The binder, a nanobody, covers a surface of helices and neighboring loops on an SMI1/KNR4 family (SUKH-1) protein from Chitinophagaceae, where hydrophobic side chains lie among polar and charged ones. All structures and binding effects here are computed, not measured.

Target sequence: MDKLSQIEWEDKILLPQIYKDFYRRCSRSIPAGLVGTDLRNYYPDLNKGAIELLEDDGAEIFLDSNDFVFMMHQGYMFWYFKADGNPDPIVFGYHENRLEPDNMGCFSNFIKEFL

Starting nanobody: DVQLVESGGGLVQAGGSLRLSCAASGFTFSDYGMYWGRQAPGKGREWVSGIDAGGDLAAYASSVKGRFTISRDNAKNTLYLQMNNLKPEDTALYYCVKDREPADSDSSVLDADYYWGQGTQVTVSS

In silico complex, binder last:
């Protein structure tokens, strides 16, 4: 079982194919704009870090089992989507002390700037 | 040519059940993830549920989780949606949707559209 399938099995989630393509591409070569970010390829559990940031901020945002954090930056920013059967989900971004996430558009549009 | 033909819609009272089917042809069904989408009157399309190519993992919109069950029979090239405890807000045209690329593909198809069937009407009366 590869790492991507292991994530789906352990988290009991169905990840969209477009995210899996992004994951596999980053496994072969990290796009220049993503060098230094924390990706699931090298940090298999980013949800814990995101939850800790929200708690430290006192945010009333709750990440449930369907919220999938796919990218973090140095512990003060993270990005996630809902694994809820949308094949091109909305990306939400959170920056420390903002207390609310930002809608970053659908995953396909969000990743175009890095590809 | 890809074809997705939905059936099983109809008029049902609130609290009732329906089972939708989607007959797929023109592609290797077992290679693709599949979805159900819907469009309520006066609203945009929304995603309802998805299932992986093998039928092992499924996802559901929060509005239907616990009430709807997606399944597939790869031997029959058929996708299903079992809908229980139906509500008036479930009234919509329901679409079978094929993913843009095969499940194990590593190509980027960021500009491709999903293939949507013609839809089957579900009307839930109070």
């Amino acid at each position: 079982m590869d790492k991507l399938s292991q994530i789906e099995w352990e988290d009991k989630i169905l990840l969209p194919q477009i995210y899996k393509d992004f994951y596999r591409r980053c496994s072969r070569s990290i796009p220049a704009g993503l060098v230094g970010t924390d990706l699931r390829n090298y940090y298999p559990d980013l949800n814990k870090g995101a939850i800790e940031l929200l708690e430290d901020d006192g945010a009333e945002i709750f990440l449930d089992s369907n919220d999938f954090v796919f990218m973090m930056h140095q512990g003060y920013m993270f990005w996630y989507f809902k694994a809820d059967g949308n094949p091109d989900p909305i990306v939400f971004g959170y920056h420390e002390n903002r207390l609310e996430p930002d809608n970053m558009g659908c995953f396909s549009n969000f990743i175009k700037e890095f590809l | 040519d890809v074809q997705l033909v939905e059936s099983g819609g109809g008029l049902v009272q609130a609290g009732g059940s329906l089972r939708l089917s989607c007959a797929a042809s023109g592609f290797t069904f077992s290679d693709y993830g599949m979805y159900w989408g819907r469009q309520a009157p006066g609203k945009g399309r929304e995603w309802v549920s998805g299932i992986d190519a093998g039928g092992d993992l499924a996802a559901y919109a929060s509005s239907v989780k616990g009430r709807f069950t997606i399944s597939r029979d790869n031997a029959k090239n058929t996708l299903y949606l079992q809908m229980n405890n139906l509500k008036p807000e479930d009234t919509a045209l329901y679409y079978c949707v094929k993913d843009r690329e095969p499940a194990d593909s590593d190509s980027s198809v960021l500009d491709a559209d999903y293939y949507w069937g013609q839809g089957t009407q579900v009307t839930v009366s109070s």

Numbering is sequential along each chain, not by an antibody scheme. Each mutant is built on and compared with the template, the best design so far.

## Y35F, G50L and L57I

What happens when Y35F in CDR1 joins G50L and L57I in CDR2? The mutant ranks far lower. In the template, Y35 rests on target P87, G50 grazes target L14 and G85, and L57 meets target E8 and L14. The mutant has no reliable placement, and no single mutation can be blamed.

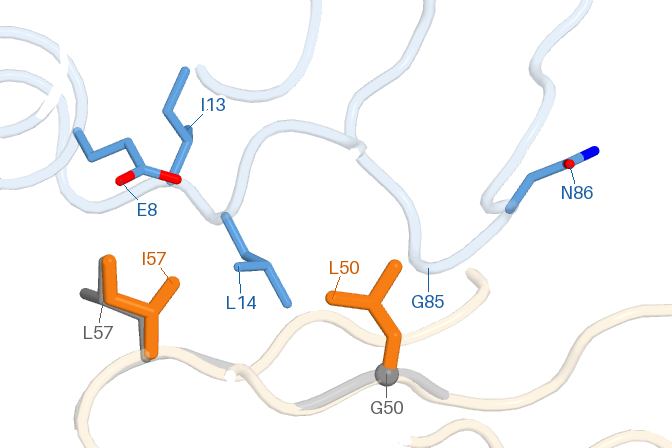
L57I and G50L are laid onto the template's pose near target E8, L14 and G85, with old side chains gray, new ones orange and target residues blue. The close-ups each come from a single predicted structure, whose polar contacts are dashed; the discussion ignores those that don't recur across predictions.

## G50Y

And if position 50 changes alone, through G50Y? The calculation strongly disfavors it and finds no dependable binding geometry. Glycine already brushes target L14 and G85, so a ring probably has no room.

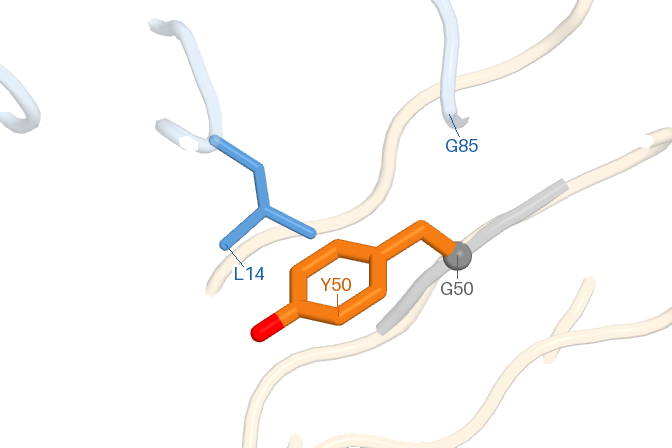
G50Y is overlaid on the template's pose beside target L14 and G85.

## G33N

How does a CDR1 glycine respond, in G33N? This mutant ranks higher and becomes the template. Glycine has no steady contact, whereas asparagine lightly touches target L14 and Q17, perhaps filling a small gap. Binder Y35 also gains target G85, while binder A59 loses target L14.

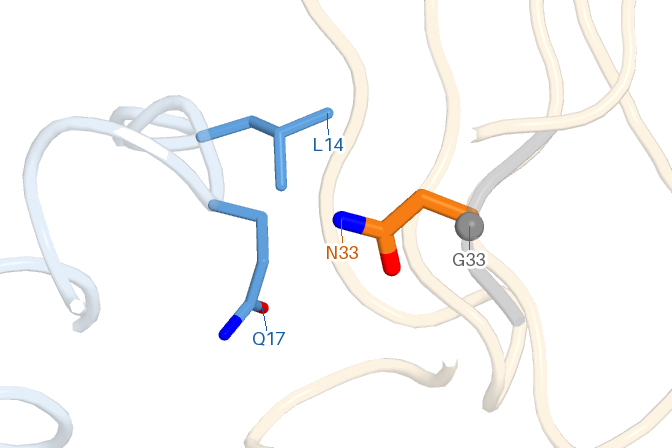
G33N appears with target L14 and Q17.

## E101P

What does E101P do in CDR3? It is predicted to strengthen binding, and is kept alongside N33. Glutamate lies against target Q17 but near the like charge of target D21; proline only skims both. Removing that repulsion may help, as may stiffening the loop.

Binder N33 and D99 gain hydrogen bonds to the backbones of target L15 and Q17, respectively, and binder R100 settles against Q17. Binder S105 loses its backbone hydrogen bond to target R24.

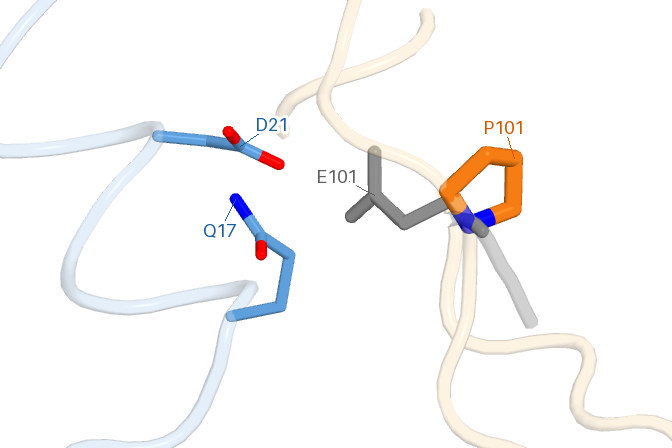
E101P is shown beside target Q17 and D21.

## R100D

What follows from reversing the neighboring charge with R100D? Predicted binding weakens greatly. Arginine lies along target Q17 and I18 and forms a salt bridge with target D21. Aspartate is shorter and would likely repel D21, and the mutant cannot be placed with confidence.

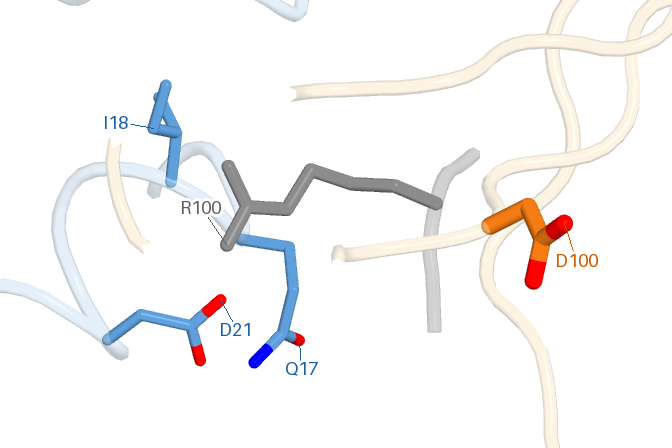
R100D appears with target Q17, I18 and D21.

## P102N

How does P102N, further along CDR3, compare? It ranks lower. Packing against target Q17 becomes a hydrogen bond, and the loop gains contacts with target R24, R28 and L115. However, binder N33 and D99 lose their bonds to the target backbone, and binder L57 leaves target L14. Proline may hold a loop shape worth more than the added contacts.

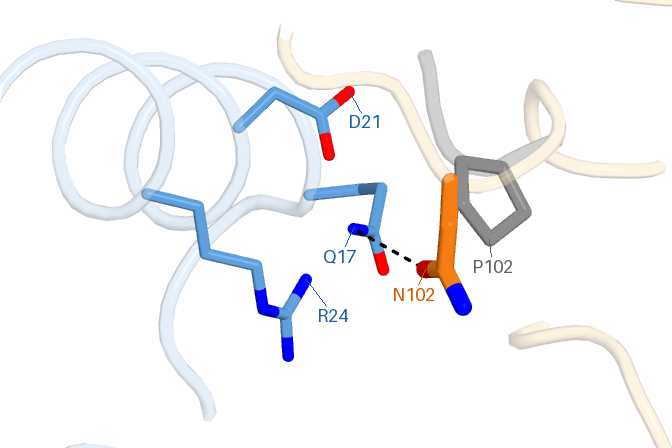
P102N is drawn with target Q17, D21 and R24.

## A103Y, D106Y and Y114K

Suppose CDR3 takes A103Y, D106Y and Y114K together: what then? They are predicted to destabilize the complex severely, and no trustworthy pose emerges. In the template, the A103 backbone bonds to target D21, D106 forms salt bridges with target R25 and R28, and Y114 lies against target P87 and D88, bonding to the P87 backbone. Disturbing any of these could be responsible.

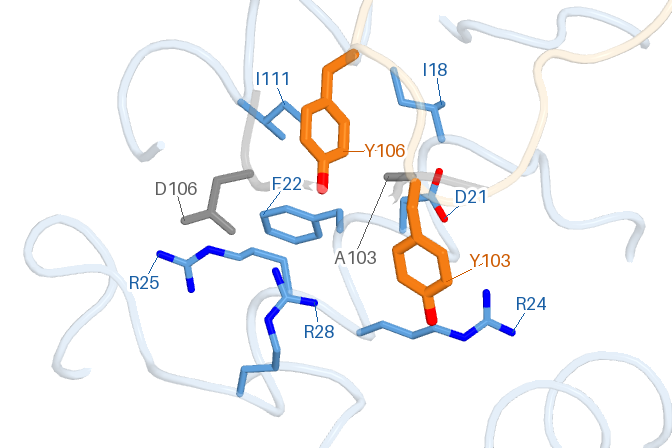
D106Y and A103Y are superimposed on the template's pose near target D21, R25 and R28.

## N33T

Where does N33T in CDR1 rank? About level with the template, which keeps asparagine. Threonine trades the hydrogen bond to target L15 for packing against target L14. Binder W47, D99 and Y114 also lose hydrogen bonds, while binder L110 gains target S108. The contacts do not readily explain the tie.

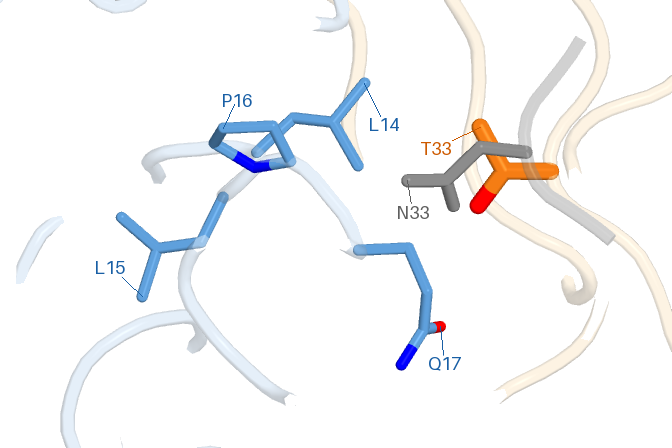
N33T is shown along target L14 through Q17.

## D52F

What does D52F bring to CDR2? A much lower rank. Phenylalanine presses against target L14, which aspartate only brushes, but binder N33 and D99 lose their bonds to the target backbone and binder Y114 leaves target D88. The ring may gain its contact by nudging the binder out of position.

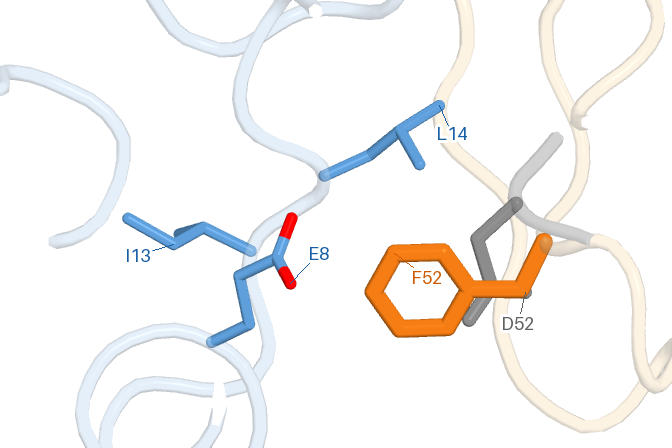
D52F appears beside target E8, I13 and L14.

## D106E

What is the effect of lengthening a CDR3 acid with D106E? Predicted binding is essentially unchanged, and D106 stays. Either acid rests on target R25 and pairs with target R25 and R28, suggesting that charge matters more than length. Binder L110 loses target L115 at no evident cost.

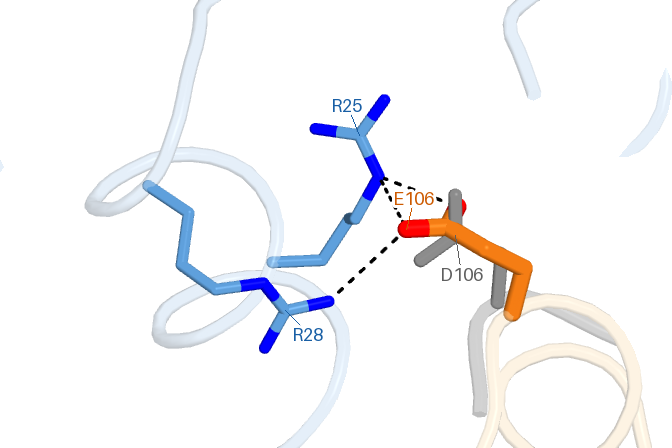
D106E is drawn with target R25 and R28.

## G50L, R100Y and D111A

How does G50L in CDR2 fare with R100Y and D111A in CDR3? The combination is heavily disfavored. Leucine presses on target L14 and G85, tyrosine gives up the salt bridge to target D21, and alanine loses a faint contact with target I18. Hydrogen bonds from binder N33 and W47 vanish too. This mutant alone cannot apportion the cost.

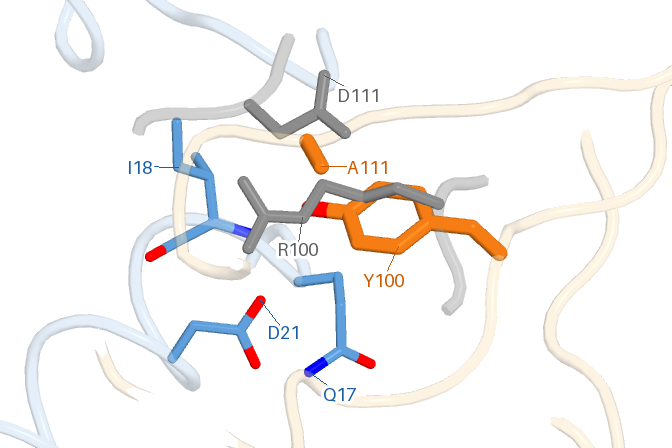
R100Y and D111A appear with target Q17, I18 and D21.

## R100Y

What about R100Y by itself? It ranks far below the template. Tyrosine still lies against target Q17 and I18 and even bonds to the I18 backbone, but forms no salt bridge with target D21. Binder N33 and D99 lose their hydrogen bonds. Together with R100D, this suggests that the site prefers a positive charge.

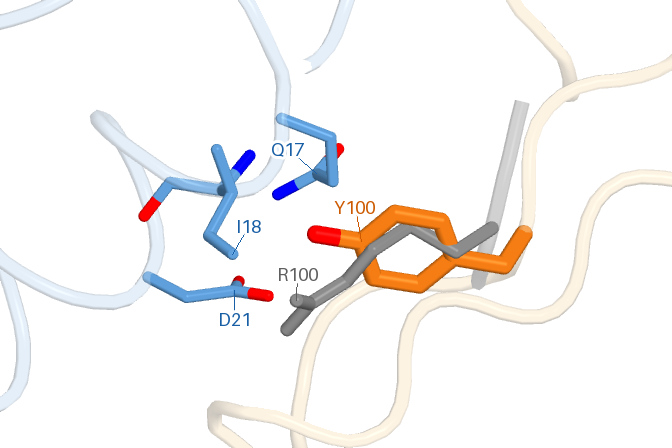
R100Y is shown against target Q17, I18 and D21.

## N33W

How does CDR1 respond to N33W? The mutation is predicted to weaken binding sharply. Asparagine bonds to the backbone of target L15, whereas tryptophan yields no convincing pose. Since threonine is tolerated without that bond, bulk is the likelier problem.

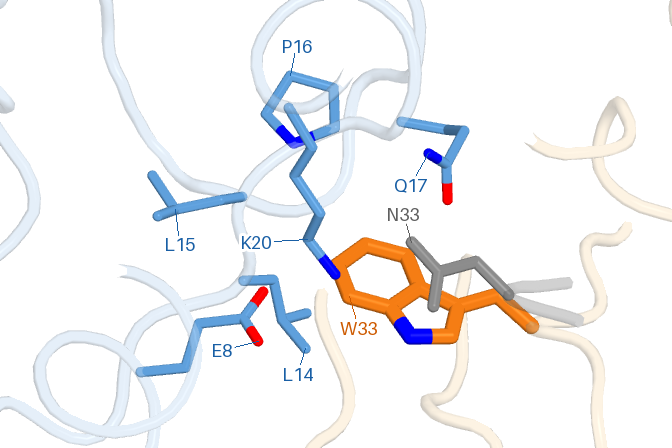
N33W appears among target E8, L14, L15, Q17 and K20.

## D52N, L57I and A58T

What comes of combining D52N, L57I and A58T in CDR2? The calculation favors this mutant, and all three mutations enter the template. Where D52 grazes target L14, N52 hydrogen-bonds to target E8, plausibly because an amide can donate to a carboxylate that aspartate would repel. I57 keeps leucine's contacts with target E8, K12 and L14 and adds I13.

Position 58 has no steady contact before or after, and binder A59 and Y114 lose packing with target D84 and D88, respectively. No one mutation can take the credit.

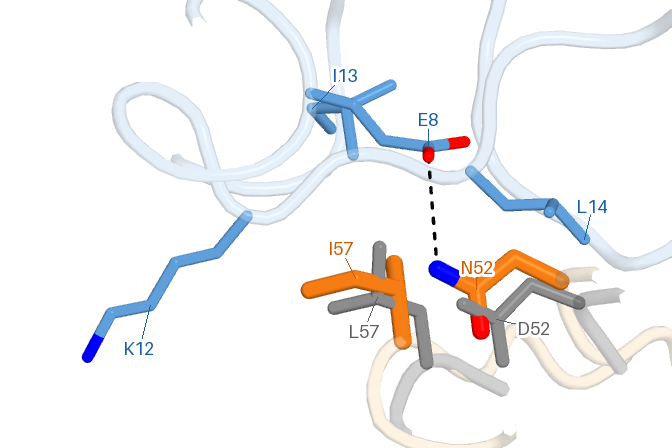
L57I and D52N are drawn with target E8, K12, I13 and L14.

## G50D

How does an acid fare in CDR2, as G50D? It is predicted to destabilize the complex greatly, leaving no reliable pose. As with tyrosine and leucine, the space beside target L14 and G85 seems too tight, and burying a charge may add to the cost.

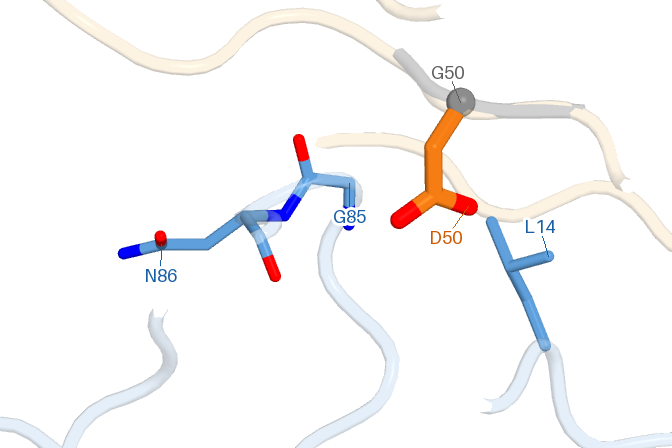
G50D is laid onto the template's pose near target L14, G85 and N86.

## N33Y, N52L and P101E

What if all three CDRs change, through N33Y, N52L and P101E? The mutant ranks much lower. Tyrosine bonds to target E8 and K20 instead of the L15 backbone, leucine replaces the bond to target E8 with packing against E8 and L14, and glutamate returns a negative charge near target D21. That reversal fits the E101P result, though the three effects are not separated.

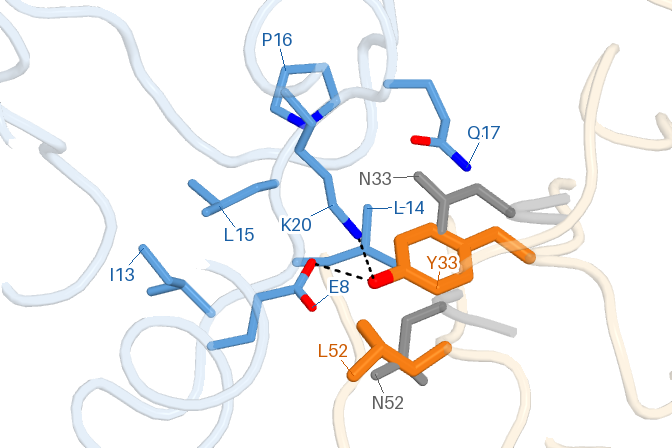
N33Y and N52L appear with target E8, L14, L15 and K20.

## What this target wants

The best design carries G33N, D52N, L57I, A58T and E101P. It ranks far above the start, and its interface is predicted with confidence.

Final nanobody: DVQLVESGGGLVQAGGSLRLSCAASGFTFSDYNMYWGRQAPGKGREWVSGINAGGDITAYASSVKGRFTISRDNAKNTLYLQMNNLKPEDTALYYCVKDRPPADSDSSVLDADYYWGQGTQVTVSS

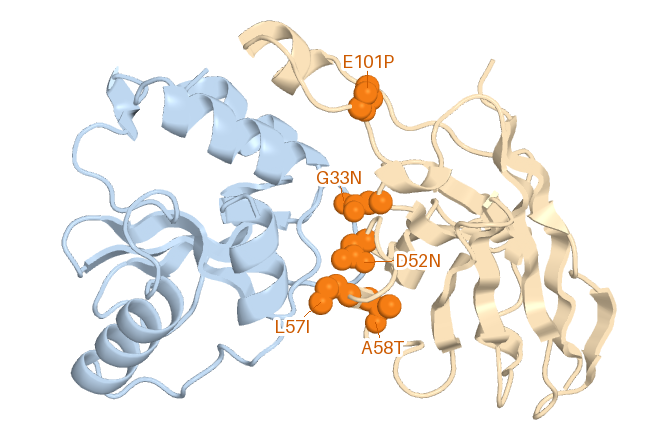
The final complex shows the target in pale blue and the binder in pale orange, with side chains that differ from the start as orange spheres.

So what do the predictions favor? In CDR1, they favor a compact polar residue at 33, asparagine or threonine, beside target L14 and L15. In CDR2, they favor glycine at 50 and, as a set, an amide at 52 facing target E8, isoleucine at 57 over target K12 to L14, and threonine at 58.

In CDR3, they favor arginine at 100 along target Q17 and I18, although its salt bridge to target D21 does not appear in the final model. Prolines suit 101 and 102, and either acid suits 106, opposite target R25 and R28. Binder Y35, W47 and Y114 gather their rings around target P87, binder A61 bonds to the backbone of target D84, and binder V109 and L110 add packing, though none of these is tested alone.

The predictions disfavor large aromatics at 33 and 52, every side chain tried at 50, and acids at 100 or 101 near target D21. They also tend to disfavor new contacts that come at the expense of both hydrogen bonds from binder N33 and D99 to the target backbone.